Notes on a minibinder for xylose isomerase

The target is a bacterial xylose isomerase.

Target sequence: MNRRHFLANAGALAALFGAAPSLAAGQARKFGIQLFSIPKLLEQDYAKAIAFLAKLGYREIETYGPYTFSDPKQIENWKRITTSLGFSGSGFFGKTLQEARSILRANGMTVPSMHTDLLTLQNHMGPLAEAAHQLGATYVTLPSLPEQHRKTLDDFKRSAELFNEVGADASRHGVKFAYHNHGYGLKPTDGQRPLDILLSGTDPAHVFFELDIYWTVAGGGDPVDYLNRYKGRYRMLHLKDMKQIHHFDGDGGTPDQWIKLFPYMTYLGDGAIDLKAILAAAEQTGVEHYFVEQDTVSDPETALRESANYLLKAGFK

Starting binder: MTPAERRRARDNEQQLLVLATVARDLNDQGVPYEETKRILRSVLRRYAEGMGQELYQELAGRLS

Co-folded model of the target and the binder:
Amino acid sequence: MNRRHFLANAGALAALFGAAPSLAAGQARKFGIQLFSIPKLLEQDYAKAIAFLAKLGYREIETYGPYTFSDPKQIENWKRITTSLGFSGSGFFGKTLQEARSILRANGMTVPSMHTDLLTLQNHMGPLAEAAHQLGATYVTLPSLPEQHRKTLDDFKRSAELFNEVGADASRHGVKFAYHNHGYGLKPTDGQRPLDILLSGTDPAHVFFELDIYWTVAGGGDPVDYLNRYKGRYRMLHLKDMKQIHHFDGDGGTPDQWIKLFPYMTYLGDGAIDLKAILAAAEQTGVEHYFVEQDTVSDPETALRESANYLLKAGFK
Amino acid sequence: MTPAERRRARDNEQQLLVLATVARDLNDQGVPYEETKRILRSVLRRYAEGMGQELYQELAGRLS
């Protein structure tokens, strides 16, 4: 009795007018959070932080690495750097996967996506996919390309080939590979945007995308245009708002450029990004998961509450 | 706490979050420790004026 198969049957059940338009769109669209929004709270008390998110209405989690099964180079690098910065938490924050899963389930949380570095995706897909299966995660997601993979159009062509390899390997292990865009790749070079090379050069059966709306706007791209032109390729969004529309001074490829954009980040509904248009396009183009991220806000608890309230008002559950 | 002290505390937290976000992004890209440390020192110098002196000196020492 689904609308798509059901209305072909047309039983007089002539669909209830008000119910039919809302069956596909408003039904059980959940929203989630990328956990890098609250790394200090998670490190202090993981269970309390998860319960707080659930209380605000978040139902889906995107994790961030490294994990205990990540490449040892990434684990060691993270440990050395984070000691200097006053936090060290990643992955499951010192809990076993089973302990983290138990806490998440007790709060009605699911984990659709795991942000994972490239070395781990290339060399540790087996353990990664096993963890994803135990957690119920569908996506293993690369959040950014190393600089040597994104300097020229030819680098992006080679990265598309690499994504096809990683994506096919993920598929063989029963998970889906996704790439999360940053701000680079949106400035045309010789009339072509490098990000378009990734989208057109990768196999849609094996390579999926997570659209970061903030970085897309900062890079001079239009999230609605990307969602519509590459319908079915984007399965996830990162949601941040921008106080006013602002673009990189360059191609978005360097830390100095990223830092200049951080002051414009704000919670959903407080900024200038056309969220209504983006959320409508996402619904029509196959986006399955919507993750809030507030990674440079000094009061993340207030920002996350306001962002959740925006999405609830927009019809999310 | 005075209003000026509250503003300083918020500024320190914001600047630490910027460093953390840059560090995470570099780690996701596989940037080695020594290069990440050098980049973070450069970011730290950019915020030296707005950061509390004790926090700045602590971080500068750790990243040297």

All structures and effects on binding below are computed predictions, not measurements.

Mutant 1. Relative to the starting design, the first parent, L16R with R24A gives a poorer predicted binder. Binder R24, on helix 1, lies against target F36 and W78, hydrogen-bonds to H115 and forms a salt bridge with E293. Alanine keeps only F36. Binder L16 merely grazes target L85, so losing R24 is the likelier cause, though the edits are not separated. The parent stays.

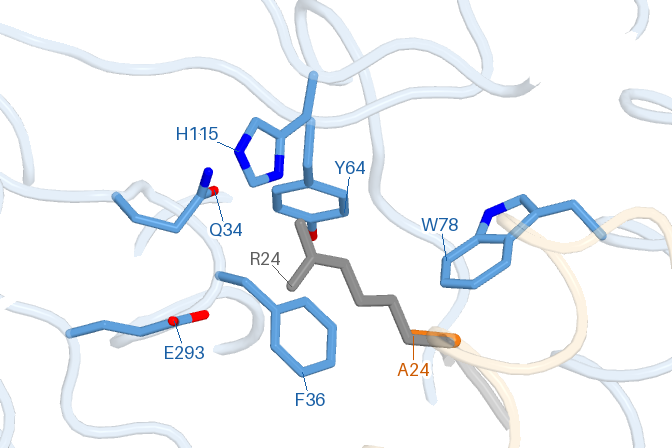
R24A near target F36, W78, H115 and E293, with the old side chain gray, the new one orange and target residues blue. In every panel, a dashed line is a polar contact in that particular model; the text goes by what most predictions agree on, which may be fewer bonds.

Mutant 2. My read on Q14N: probably no real difference in predicted affinity. Glutamine hydrogen-bonds to the backbone of target T296 and S298. The shorter asparagine reaches V297 and S298, apparently an even trade. The edit is not kept.

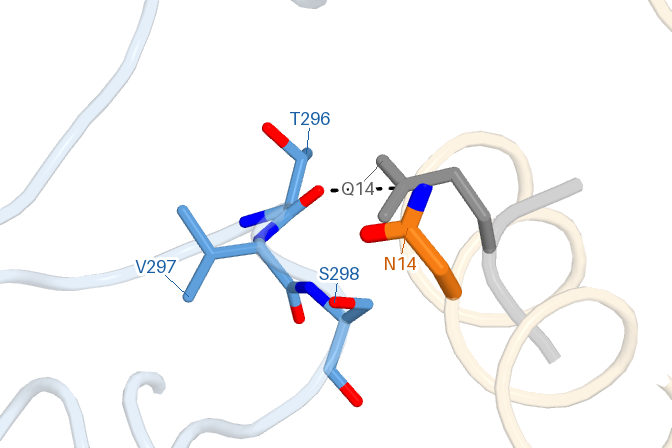
Q14N beside target T296, V297 and S298.

Mutant 3. With R62S in place, the binder is expected to bind about the same. On helix 3, serine still touches target S84 but gives up arginine's hydrogen bond to its backbone, suggesting that this bond adds little. The parent stays.

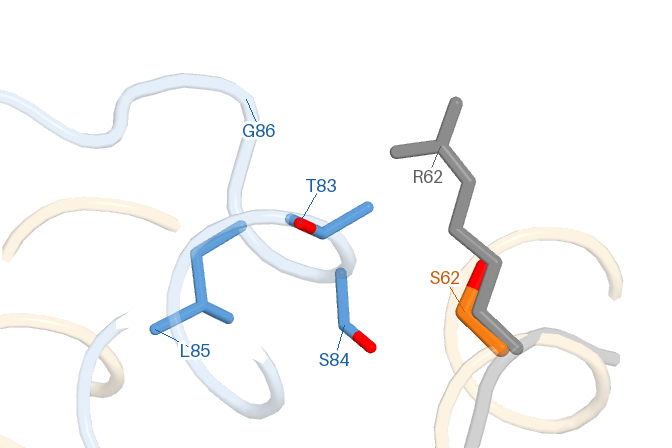
R62S beside target S84 and L85.

Mutant 4. Relative to the parent, Q14M with A20W yields an equivalent predicted binder. Methionine swaps glutamine's hydrogen bonds for packing against target T296 and V297. Tryptophan keeps alanine's contact with target F87 and adds L85, which binder L19 stops touching. Gains and losses may cancel, and neither edit is kept.

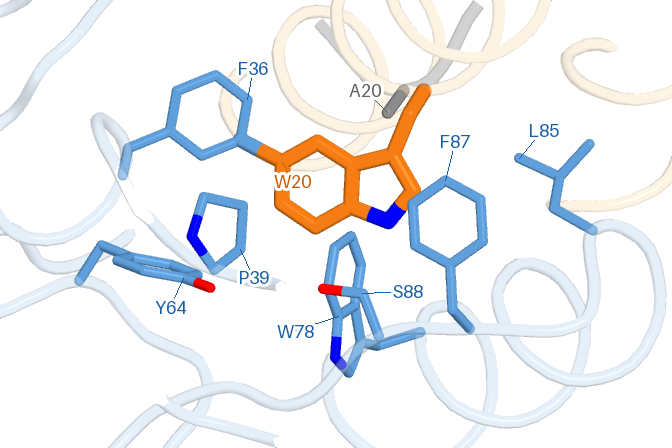
A20W among target F36, W78, L85 and F87.

Mutant 5. E13V reads as no real change in computed affinity. Binder E13 forms a salt bridge with target K40, whereas valine only brushes target S298. That charge pair looks dispensable. The parent stays.

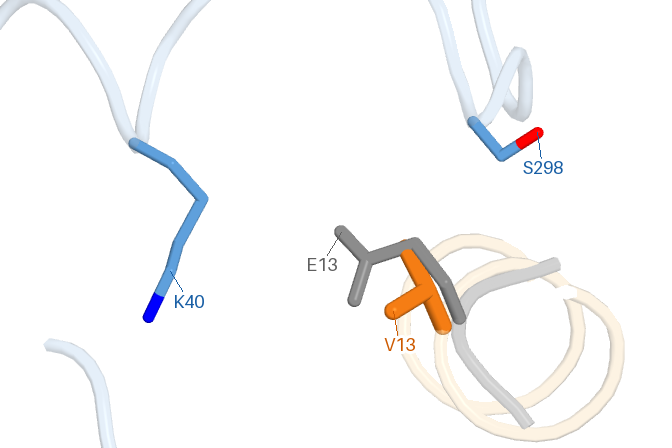
E13V with target K40 and S298.

Mutant 6. With A20R and L26I in place, modelled binding is much the same. Arginine rests against target F87, as alanine does, and finds no new partner despite its length. Binder position 26 trades target W258 for P255, one nonpolar contact for another. The pair is set aside.

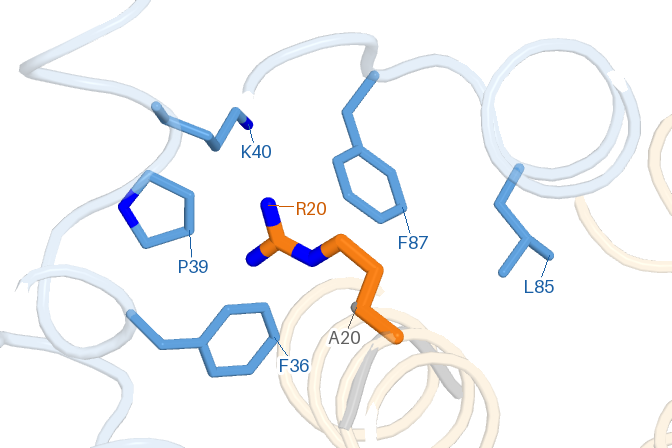
A20R near target F36, P39 and F87.

Mutant 7. Relative to the parent, Q29E makes a better predicted binder. At the end of helix 1, glutamine hydrogen-bonds to target S144 and R150. Glutamate, similar in shape but negatively charged, keeps the S144 bond and forms a salt bridge with R150, which probably explains the gain. It also touches target W258, and binder Y33 gains a hydrogen bond to target S84. This mutant becomes the parent.

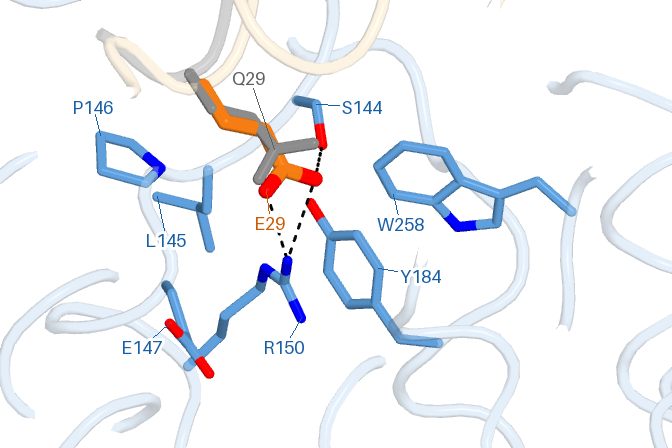
Q29E with target S144, L145, R150 and W258.

Mutant 8. My read on E13T with L17F: probably no real shift in predicted affinity. Threonine, like valine earlier, drops the salt bridge to target K40. Phenylalanine spreads beyond leucine's contact with target T296 to a patch including F36, S37, P39 and D295. The broader contact brings no net benefit in this pairing, and the parent stays.

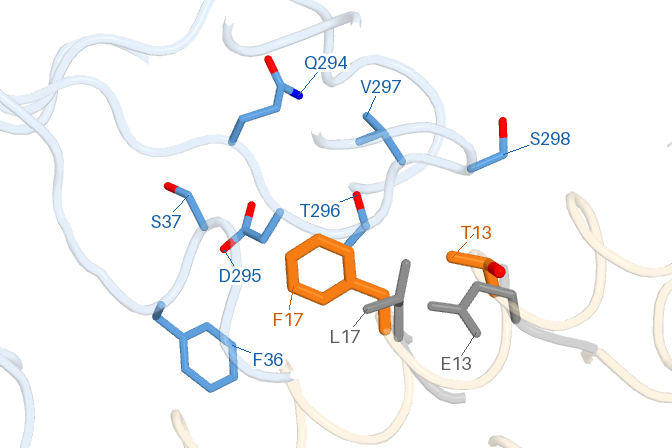
L17F and E13T near target F36, S37, D295 and T296.

Mutant 9. With A20R and L59G in place, the binder is predicted to bind better. Where alanine touches only target F87, arginine now also lies along F36 and P39 and hydrogen-bonds to the D295 backbone. Glycine removes a helix 3 contact with target L85. Elsewhere, binder V43 and R46 gain contacts with target P255 and D256, and binder E13 loses its salt bridge. Arginine's reach is a plausible cause, but A20R brings no gain in mutant 6, with a different parent and companion edit, so neither edit can take sole credit. Both carry forward.

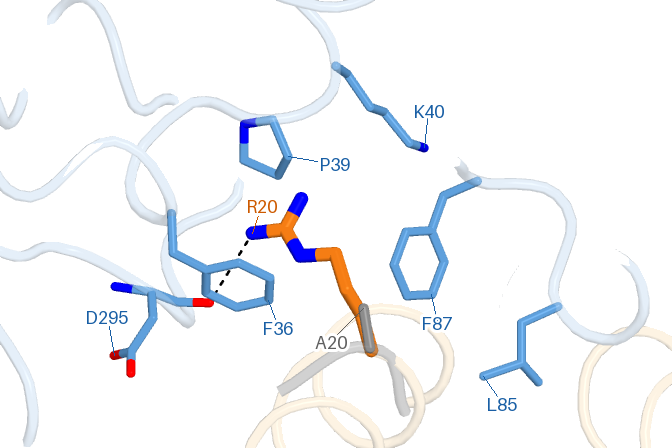
A20R with target F36, P39, F87 and D295.

Mutant 10. Relative to the parent, D28F with Q53M improves predicted binding. Aspartate touches only target P143, while phenylalanine also covers H115, T116 and D117. The ring may bury more surface while removing a negative charge near target D117. Binder position 53, in a loop, has no lasting target contact before or after, so D28F is the likelier contributor, though it is not tested alone. Both edits join the parent.

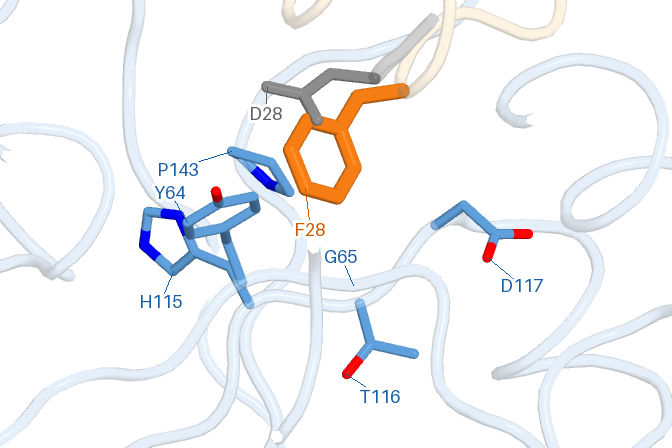
D28F beside target H115, T116, D117 and P143.

Mutant 11. R24K reads as about even in computed affinity. Arginine in this parent pairs with both target E293 and D295. Lysine keeps the E293 bridge and the packing against target F36 and W78, so a long, positive side chain seems sufficient. The parent keeps R24.

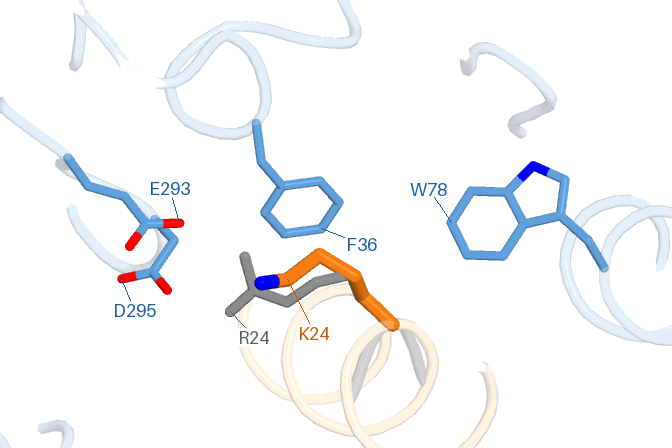
R24K among target F36, W78, E293 and D295.

Mutant 12. With E34Q and K37R on helix 2, the binder is expected to bind much as before. Glutamine loses glutamate's salt bridge to target R80. Arginine just reaches target I81, where lysine has no consistent partner. The R80 bridge appears to matter little, and neither edit is kept.

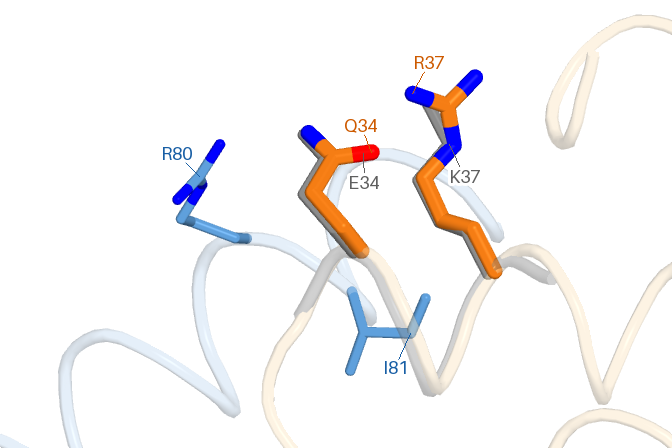
E34Q and K37R with target R80 and I81.

Mutant 13. Relative to the parent, Y47F with M51A makes a poorer predicted binder. On helix 2, Y47 sits against target I259 and P263, and binder M51 also meets P263. Neither replacement holds a target contact. Uncovering this nonpolar patch probably causes the loss, though the share of each edit is unknown. The parent stays.

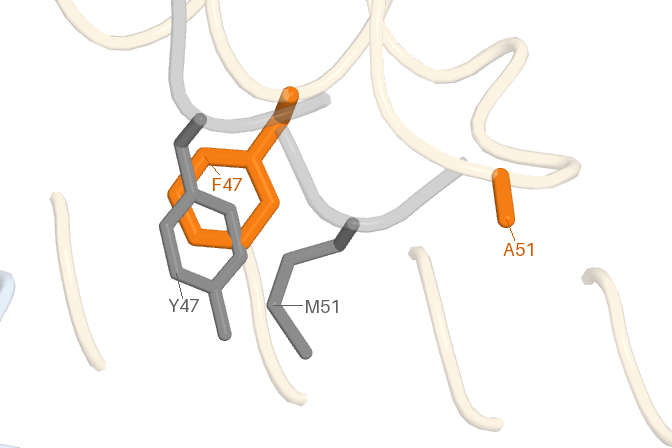
Y47F and M51A, with the old binder laid onto the new pose and no target residue close enough to draw.

Mutant 14. My read on L17R with R62L: probably no real difference in modelled affinity. Binder R17 turns leucine's glancing contacts into packing against target D295, T296 and S298, plus a hydrogen bond to the V297 backbone. Binder L62 keeps target S84 but loses the packing and hydrogen bond with L85. The two may offset each other, and the parent stays.

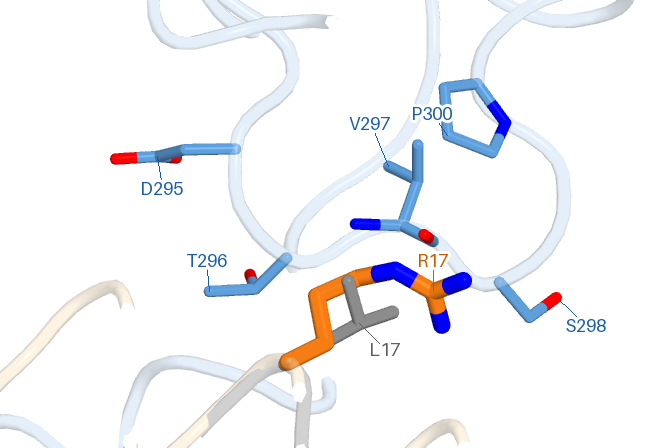
L17R beside target D295, T296, V297 and S298.

Mutant 15. With L17E and N27G in place, the binder is predicted to bind far worse. Binder N27 hydrogen-bonds to target N77 and leans on W78, while glycine keeps only the backbone bond to Q74 and may loosen helix 1. Binder E17 skims the target, as leucine does, but puts a negative charge in the vicinity of target D295. The pose shifts, and binder T21 and R62 lose hydrogen bonds to the target backbone. Either edit could contribute, and both are dropped.

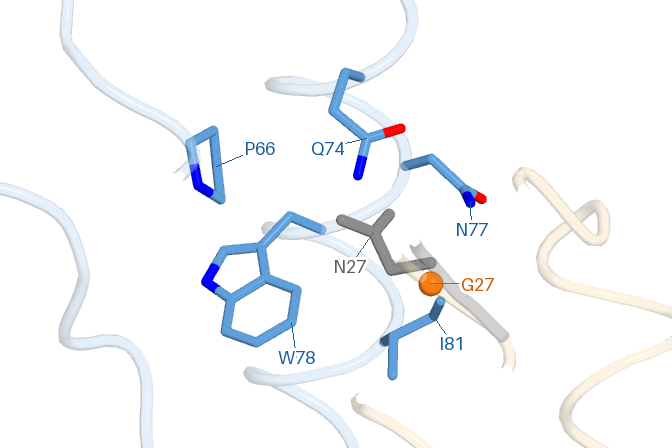
N27G near target Q74, N77 and W78.

The best design overall is mutant 10, carrying A20R, D28F, Q29E, Q53M and L59G. Its predicted binding is far better than that of the starting design, and its interface is modelled with confidence.

Final binder: MTPAERRRARDNEQQLLVLRTVARDLNFEGVPYEETKRILRSVLRRYAEGMGMELYQEGAGRLS

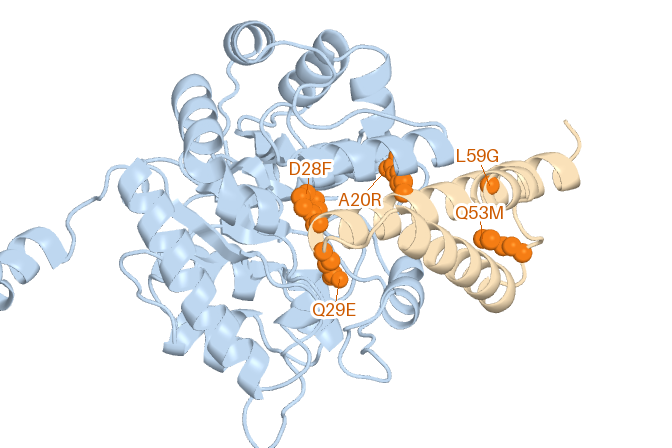
The final complex, with the target pale blue, the binder pale orange and side chains that differ from the start as orange spheres.

The predictions favor an interface carried mainly by binder helix 1. The clearest preference is glutamate at position 29, facing target R150. Position 24 suits a long, positive side chain, arginine or lysine, that crosses target F36 and W78 to reach E293. Paired edits give less direct support for an aromatic ring at binder position 28 against target H115 to D117 and P143, arginine at 20 along target F36, P39 and F87, and asparagine at 27 beside target N77 and W78. On helix 2, they favor keeping Y47 and M51 over target I259 and P263.

Binder positions 13, 14, 34 and 62 tolerate the substitutions tried, and extra contacts at 17 bring no net predicted gain. The changes to avoid are those that accompany predicted losses: cutting R24 to alanine, trimming Y47 and M51 together, and combining glutamate at 17 with glycine at 27.